Interface substitutions in a minibinder against a nucleotidyltransferase domain

The target was a polymerase beta nucleotidyltransferase domain-containing protein from a termite gut metagenome. Its site combined a helical surface of aromatic and basic residues with a neighbouring strand bearing hydrophobic and acidic side chains.

The target sequence was: MHGNHTEYKSIAAMDKREAIDKVKAYKVLIKEYFPVEKVYLFGSYAKGSFREDSDIDVAVVVNHIEGDYFSIHPLLWKLRRQVDDRIEPVLIERDSDDSDFLEEVSKYGIEIG

The 90-residue starting binder was: LHKHIAKEFGKHANKIGINVELDESDPGRPTLRAPEGQLSKLLEYIARKFKEYGNIDDTIKKYLRYNLSLFDFSDERIEELIDRTLEKVR

Co-folded model of the target and the binder:
């Protein structure tokens, strides 16, 4: 049945496309609160190996955090609820020493523009 | 990823005077340590910030659990710390 084949292809494409669309909405929302430089989708959704219960791994890149990290970081987690509870945000400070992880996500992730 | 998250947590905790140490005995999964009283104070601070944002209890617990998983605690200990923290900020 061509319908079954077409349906399976549509579901798979929608799953990754749905994740990208959700991360786009999340980026718009968090930019109202943070000086976001870039956002990447990474992990299983970026690799295409995701499952229905997979987290949507999102890297949020800022130059640095001015002020109180422990008031800012919780807000990233709260805001995901307005978009999708599967979003797991990871904050990356470009100005900090930890460039290995940023290099990995910039190379293998999908930049959300 | 775990190493990045642990280092980020420790760096910012240290900036506000919380003595967080990074135990790199397992280089693939370093863990955090901190004096119990200082950690408890930080958890209360975080919980109060969530209350300012609209008091979303399940989100608070999930976030606290996420951060406490960076420490070498049992699941039972993590839940005890969460419950104690939320009781203190009621």

All structures and effects on binding described here came from computation, not experiment. Each design was compared with its parent, the best design up to that point, and substitutions were carried forward only where stated.

The first design, His12→Gln, altered a helix 1 residue that lay against target Tyr69 and Phe70 and hydrogen-bonded to Glu93. Carrying it, the binder was predicted to bind like the parent. Glutamine kept both aromatic contacts without the hydrogen bond, suggesting that this bond was dispensable.

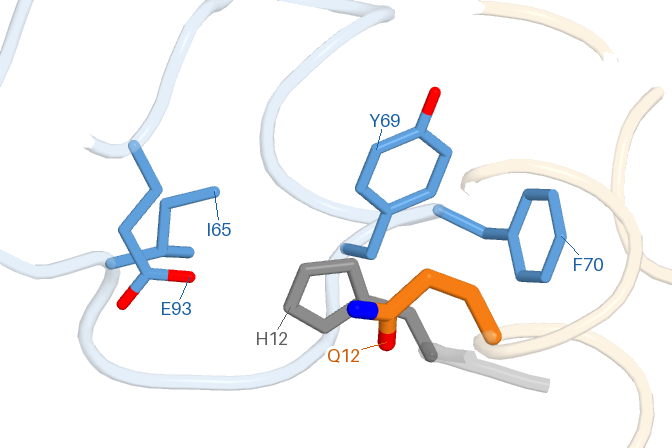
His12→Gln, with the old side chain gray, the new one orange, and target Ile65, Tyr69, Phe70 and Glu93 blue. The close-ups each come from a single predicted structure, whose polar contacts are dashed; the text counts only contacts that most of the models share.

Thr59→Asp replaced a helix 3 residue that only grazed target Trp77, Lys78 and Arg81. The substitution improved predicted binding, and this design became the parent. Aspartate rested against target Trp77 and formed salt bridges with Arg80 and Arg81, so the gain probably came from pairing a carboxylate with this basic patch.

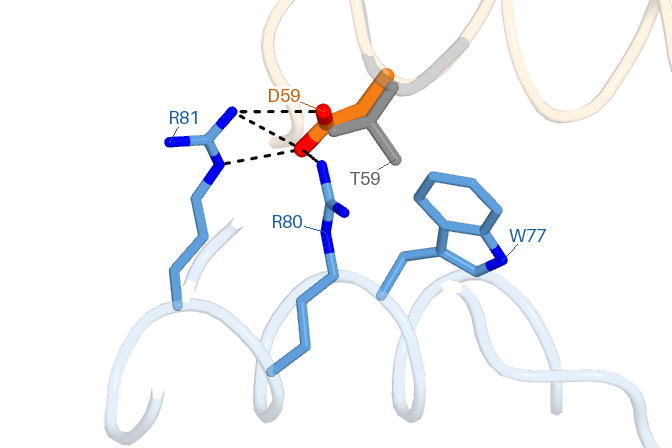
Thr59→Asp beside target Trp77, Arg80 and Arg81, with the old binder overlaid on the new pose.

Glu8→Gln/Phe50→Tyr changed a helix 1 glutamate near target Tyr69 and the like-charged Glu93, and a helix 2 ring touching target His73, Pro74 and Trp77. In this variant, the modelled hold on the target was essentially unchanged. Gln8 hydrogen-bonded to the target Glu93 side chain, while Tyr50 exchanged target His73 and Trp77 for Lys78. A gain and a loss may have cancelled.

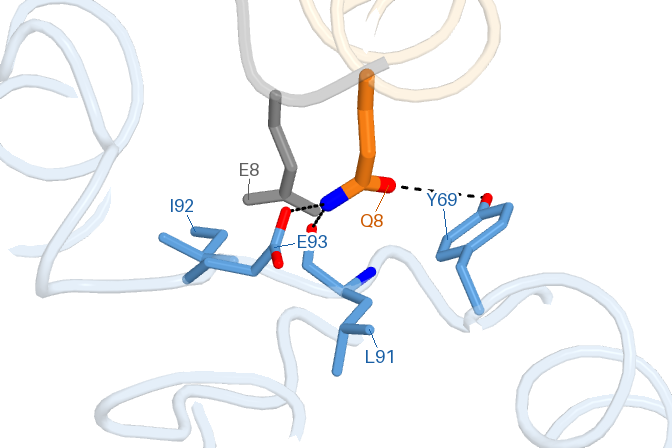
Glu8→Gln beside target Tyr69, Leu91, Ile92 and Glu93.

In Ala13→Asp/Tyr63→Leu, the helix 1 alanine had touched target Phe70, and the helix 3 tyrosine had met target Trp77 and hydrogen-bonded to His73. With both substitutions, the binder was predicted to bind far worse than the parent. Asp13 lay against target Asp68 instead, and Leu63 retained only Trp77. Either an acid beside a hydrophobic patch or the loss of the target His73 contact could have been responsible.

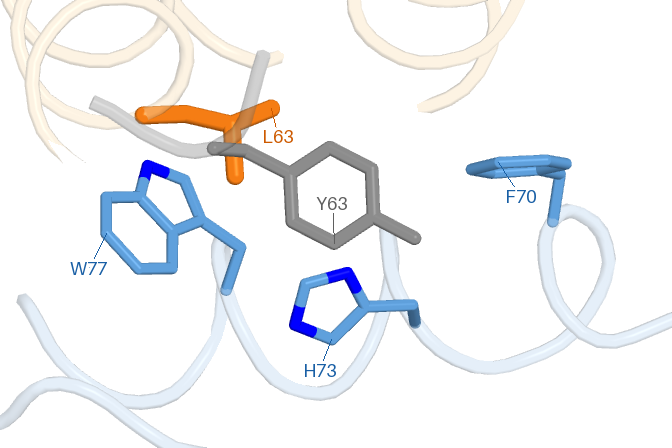
Tyr63→Leu beside target Phe70, His73 and Trp77.

Lys11→Tyr/His12→Met replaced two helix 1 partners of target Glu93, one salt-bridged and the other hydrogen-bonded. The pair was a setback for predicted binding. Both new side chains met target Tyr69, and methionine also touched Phe70 and His73, but this packing apparently did not compensate for releasing Glu93 and losing neighbouring contacts with Phe70.

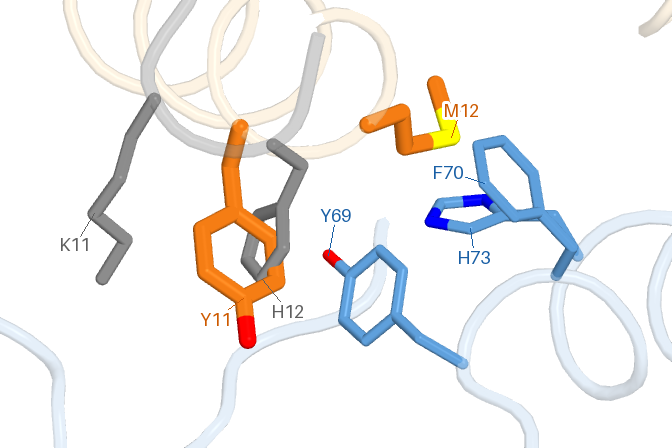
Lys11→Tyr/His12→Met beside target Tyr69, Phe70 and His73, with the old binder overlaid on the new pose.

Glu8→Gln/Tyr66→Arg changed the glutamate near target Glu93 and a helix 3 tyrosine resting on target Val90. This variant's computed hold was stronger, and it became the parent. Gln8 hydrogen-bonded to target Tyr69 and the backbone of Leu91 and Glu93, while Arg66 formed a salt bridge with target Glu88 and bonded to the Pro89 backbone. Relief of charge repulsion, the new ion pair, or both may have helped.

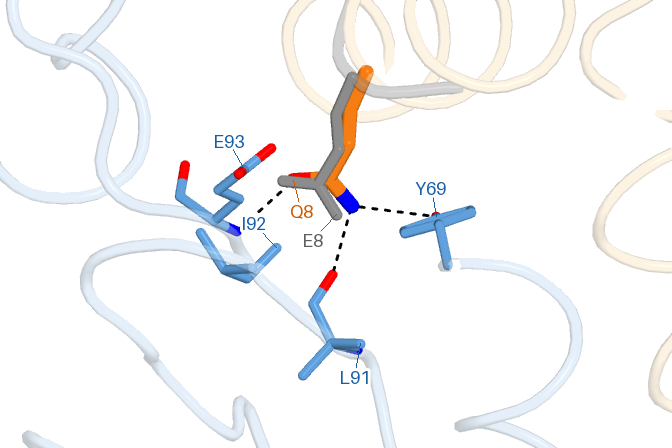
Glu8→Gln with target Tyr69, Leu91, Ile92 and Glu93.

Leu1→Arg/Asn55→Met altered the terminal leucine, which touched target Phe42 and Phe101, and a loop asparagine bonded to the backbone of target Pro74 and Lys78. Carrying both, the binder was expected to bind worse than the parent. Arg1 kept the aromatic contacts and paired with target Asp57, whereas Met55 touched target Lys78 without the backbone bonds. Placing a charge among aromatic rings may have been costly, although neither substitution was tested alone.

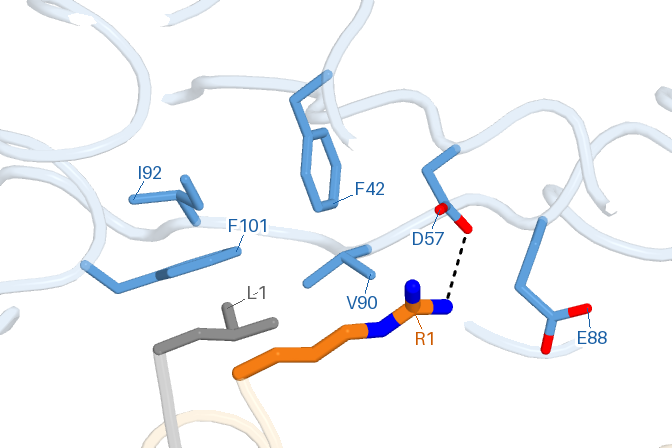
Leu1→Arg among target residues including Phe42, Asp57 and Phe101.

Phe9→Leu removed a helix 1 ring that lay on target Phe70. The change was neutral for predicted binding. Leucine reached the same residue, suggesting that an aliphatic side chain could suffice here.

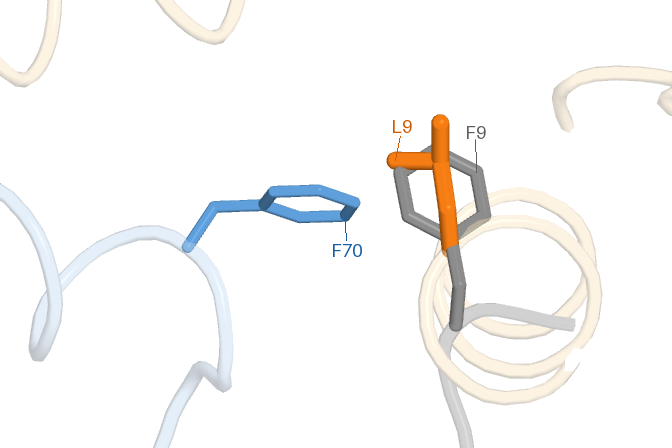
Phe9→Leu beside target Phe70.

Phe9→Tyr/Phe50→Ile changed that ring together with the one spanning target His73, Pro74 and Trp77. In this variant, the modelled hold was far weaker. Tyr9 still met target Phe70, but Ile50 reached only target Pro74. Tyr50 had given up the same contacts in a neutral design, so their loss was an incomplete explanation; isoleucine's branched shape or burial of the Tyr9 hydroxyl might also have mattered.

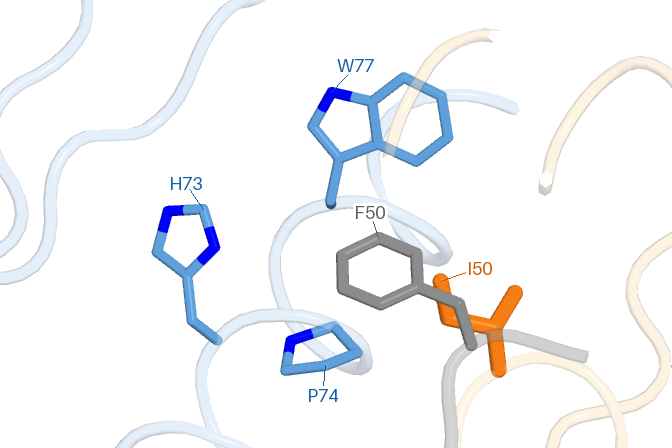
Phe50→Ile beside target His73, Pro74 and Trp77.

Asn55→Val/Arg66→Gln replaced the asparagine bonded to the target backbone and the arginine paired with target Glu88. With these substitutions, the binder was predicted to bind much like the parent. Val55 touched target Pro74, and Gln66 scarcely reached the target. Neither set of polar contacts therefore seemed essential, which hinted that Gln8 had contributed to the earlier gain.

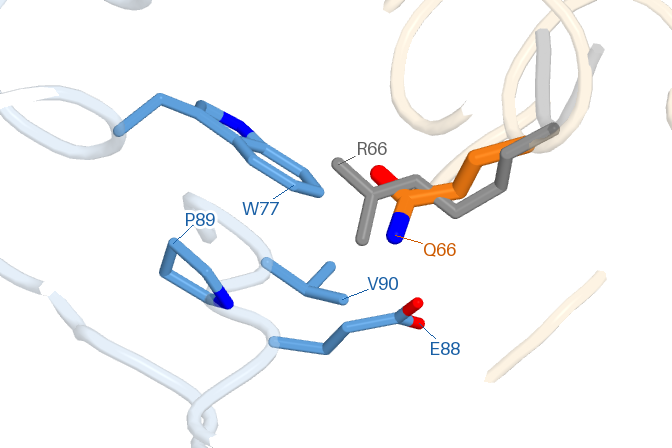
Arg66→Gln beside target Trp77, Glu88, Pro89 and Val90.

Leu42→Met altered a helix 2 contact with target Phe70. It made little difference to computed binding. Methionine only brushed the ring, perhaps a tolerable loss because other binder residues still surrounded it.

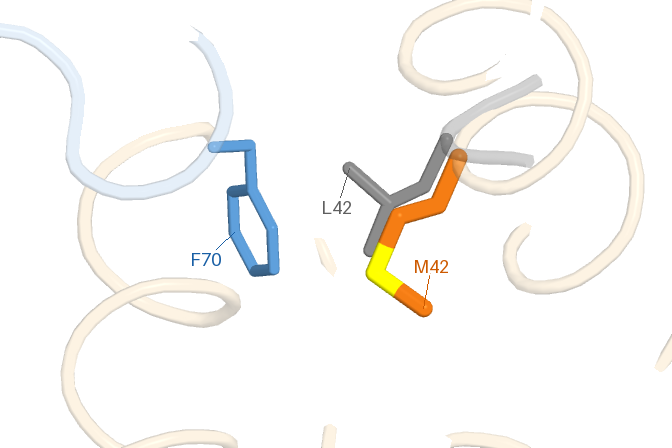
Leu42→Met beside target Phe70.

His4→Val replaced a helix 1 residue lying against target Ile92 and Phe101. The variant's predicted hold was about the same. Valine kept only the Phe101 contact, implying little need for the imidazole.

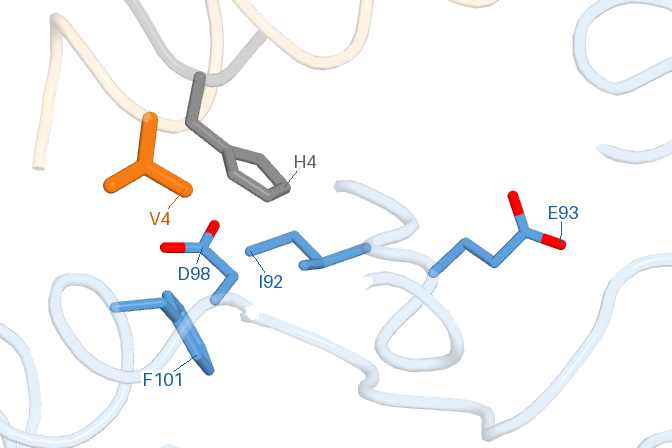
His4→Val beside target Ile92, Glu93, Asp98 and Phe101.

Asn55→Phe changed the loop residue bonded to the backbone of target Pro74 and Lys78. Carrying it, the binder was expected to match the parent. The ring lay against target Trp77, Lys78 and Arg81, possibly replacing hydrogen bonds with packing of similar value.

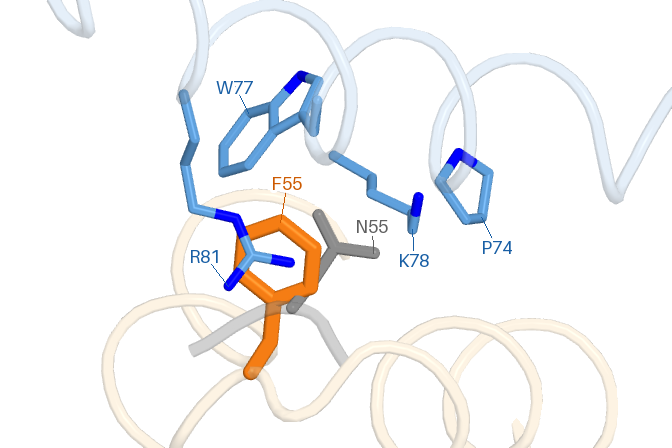
Asn55→Phe beside target Pro74, Trp77, Lys78 and Arg81.

Phe9→Leu/Asp59→Leu altered a contact with target Phe70 and the aspartate bridging target Arg80 and Arg81. Together they set predicted binding back. Leu9 still touched target Phe70, while Leu59 met target Lys78 and Arg81 without salt bridges. Because Phe9→Leu alone had been neutral, the missing carboxylate was the likely cause.

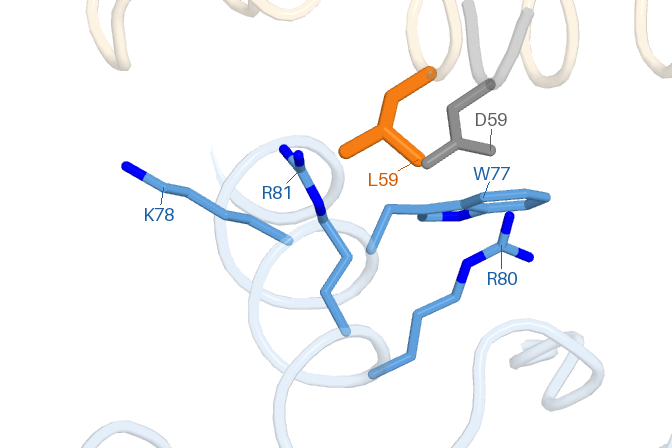
Asp59→Leu beside target Trp77, Lys78, Arg80 and Arg81.

Tyr53→His/Asn55→Leu replaced a helix 2 tyrosine on target Pro74 and Leu75, along with the asparagine bonded to the nearby target backbone. In this variant, the computed hold was essentially unchanged. His53 preserved that packing and Leu55 met target Pro74, Trp77 and Lys78, so the surface apparently remained adequately covered.

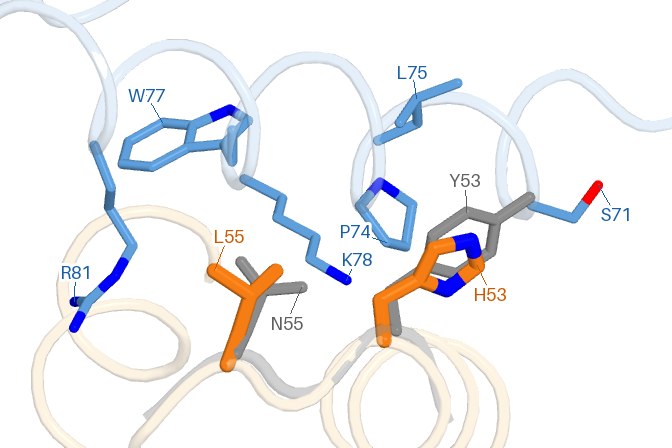
Tyr53→His/Asn55→Leu among target residues including Pro74, Leu75, Trp77 and Lys78.

Lys49→Gln removed the charge from a helix 2 residue touching target Ser71. With it, the binder was predicted to bind like the parent. Glutamine kept the contact, which seemed not to require a charge.

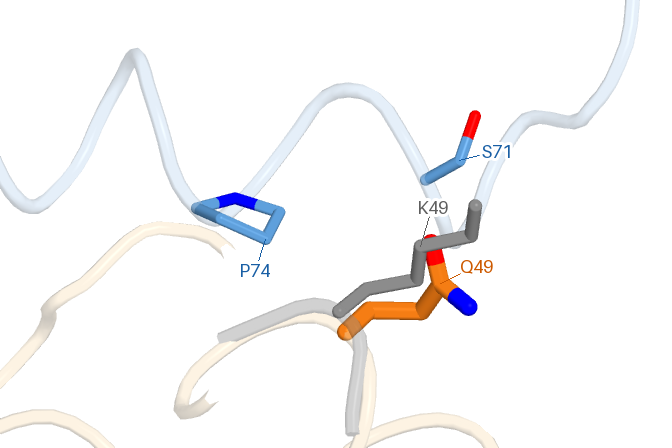
Lys49→Gln beside target Ser71 and Pro74.

Gln8→His/Ala13→Leu changed the glutamine bonded to target Tyr69, Leu91 and Glu93, and the alanine against target Phe70. The pair was a setback for modelled binding. His8 made broader contacts, including a hydrogen bond to target Asp97, but lost the bonds to Tyr69 and Leu91; Leu13 stayed on target Phe70. Disrupted hydrogen bonding or crowding by leucine could explain the result.

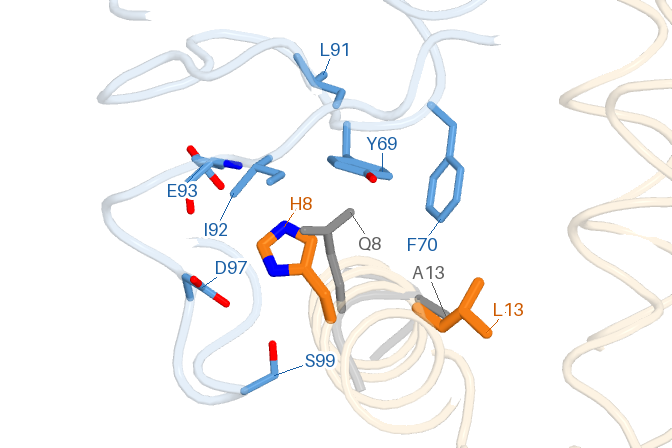
Gln8→His/Ala13→Leu near target Tyr69, Phe70, Leu91, Glu93 and Asp97, with the old binder overlaid on the new pose.

The best design overall carried Glu8→Gln/Thr59→Asp/Tyr66→Arg. It was predicted to bind far better than the starting binder, and its interface was modelled with confidence.

Its sequence was: LHKHIAKQFGKHANKIGINVELDESDPGRPTLRAPEGQLSKLLEYIARKFKEYGNIDDDIKKYLRRNLSLFDFSDERIEELIDRTLEKVR

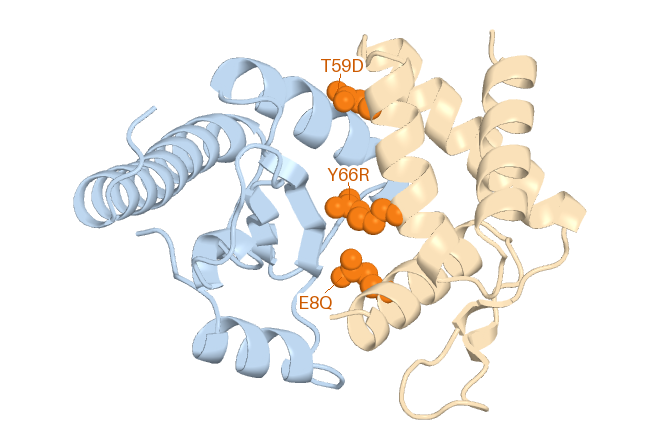
The final complex, with the target pale blue, the binder pale orange, and the side chains introduced by Glu8→Gln/Thr59→Asp/Tyr66→Arg as orange spheres.

The predictions most clearly favored aspartate at binder position 59, facing target Arg80 and Arg81. Along the target strand they favored Gln8 and Arg66 together, although the arginine appeared replaceable. Binder Phe9, Ala13, Ile16, Leu42, Tyr45 and Ile46 formed a largely hydrophobic enclosure for target Phe70, while binder Phe50 and Tyr63 covered target His73 and Trp77. Binder positions 4, 9, 12, 42 and 49 each tolerated a modest change, and position 55 accepted several hydrophobic side chains.

The changes to avoid were less certain, since they were made in pairs. Besides removing the charge at binder position 59, the designs predicted to bind worse placed arginine at position 1, histidine at 8, tyrosine at 9, charge or bulk at 13, or aliphatic residues at 50 or 63, or replaced both Lys11 and His12 opposite target Glu93.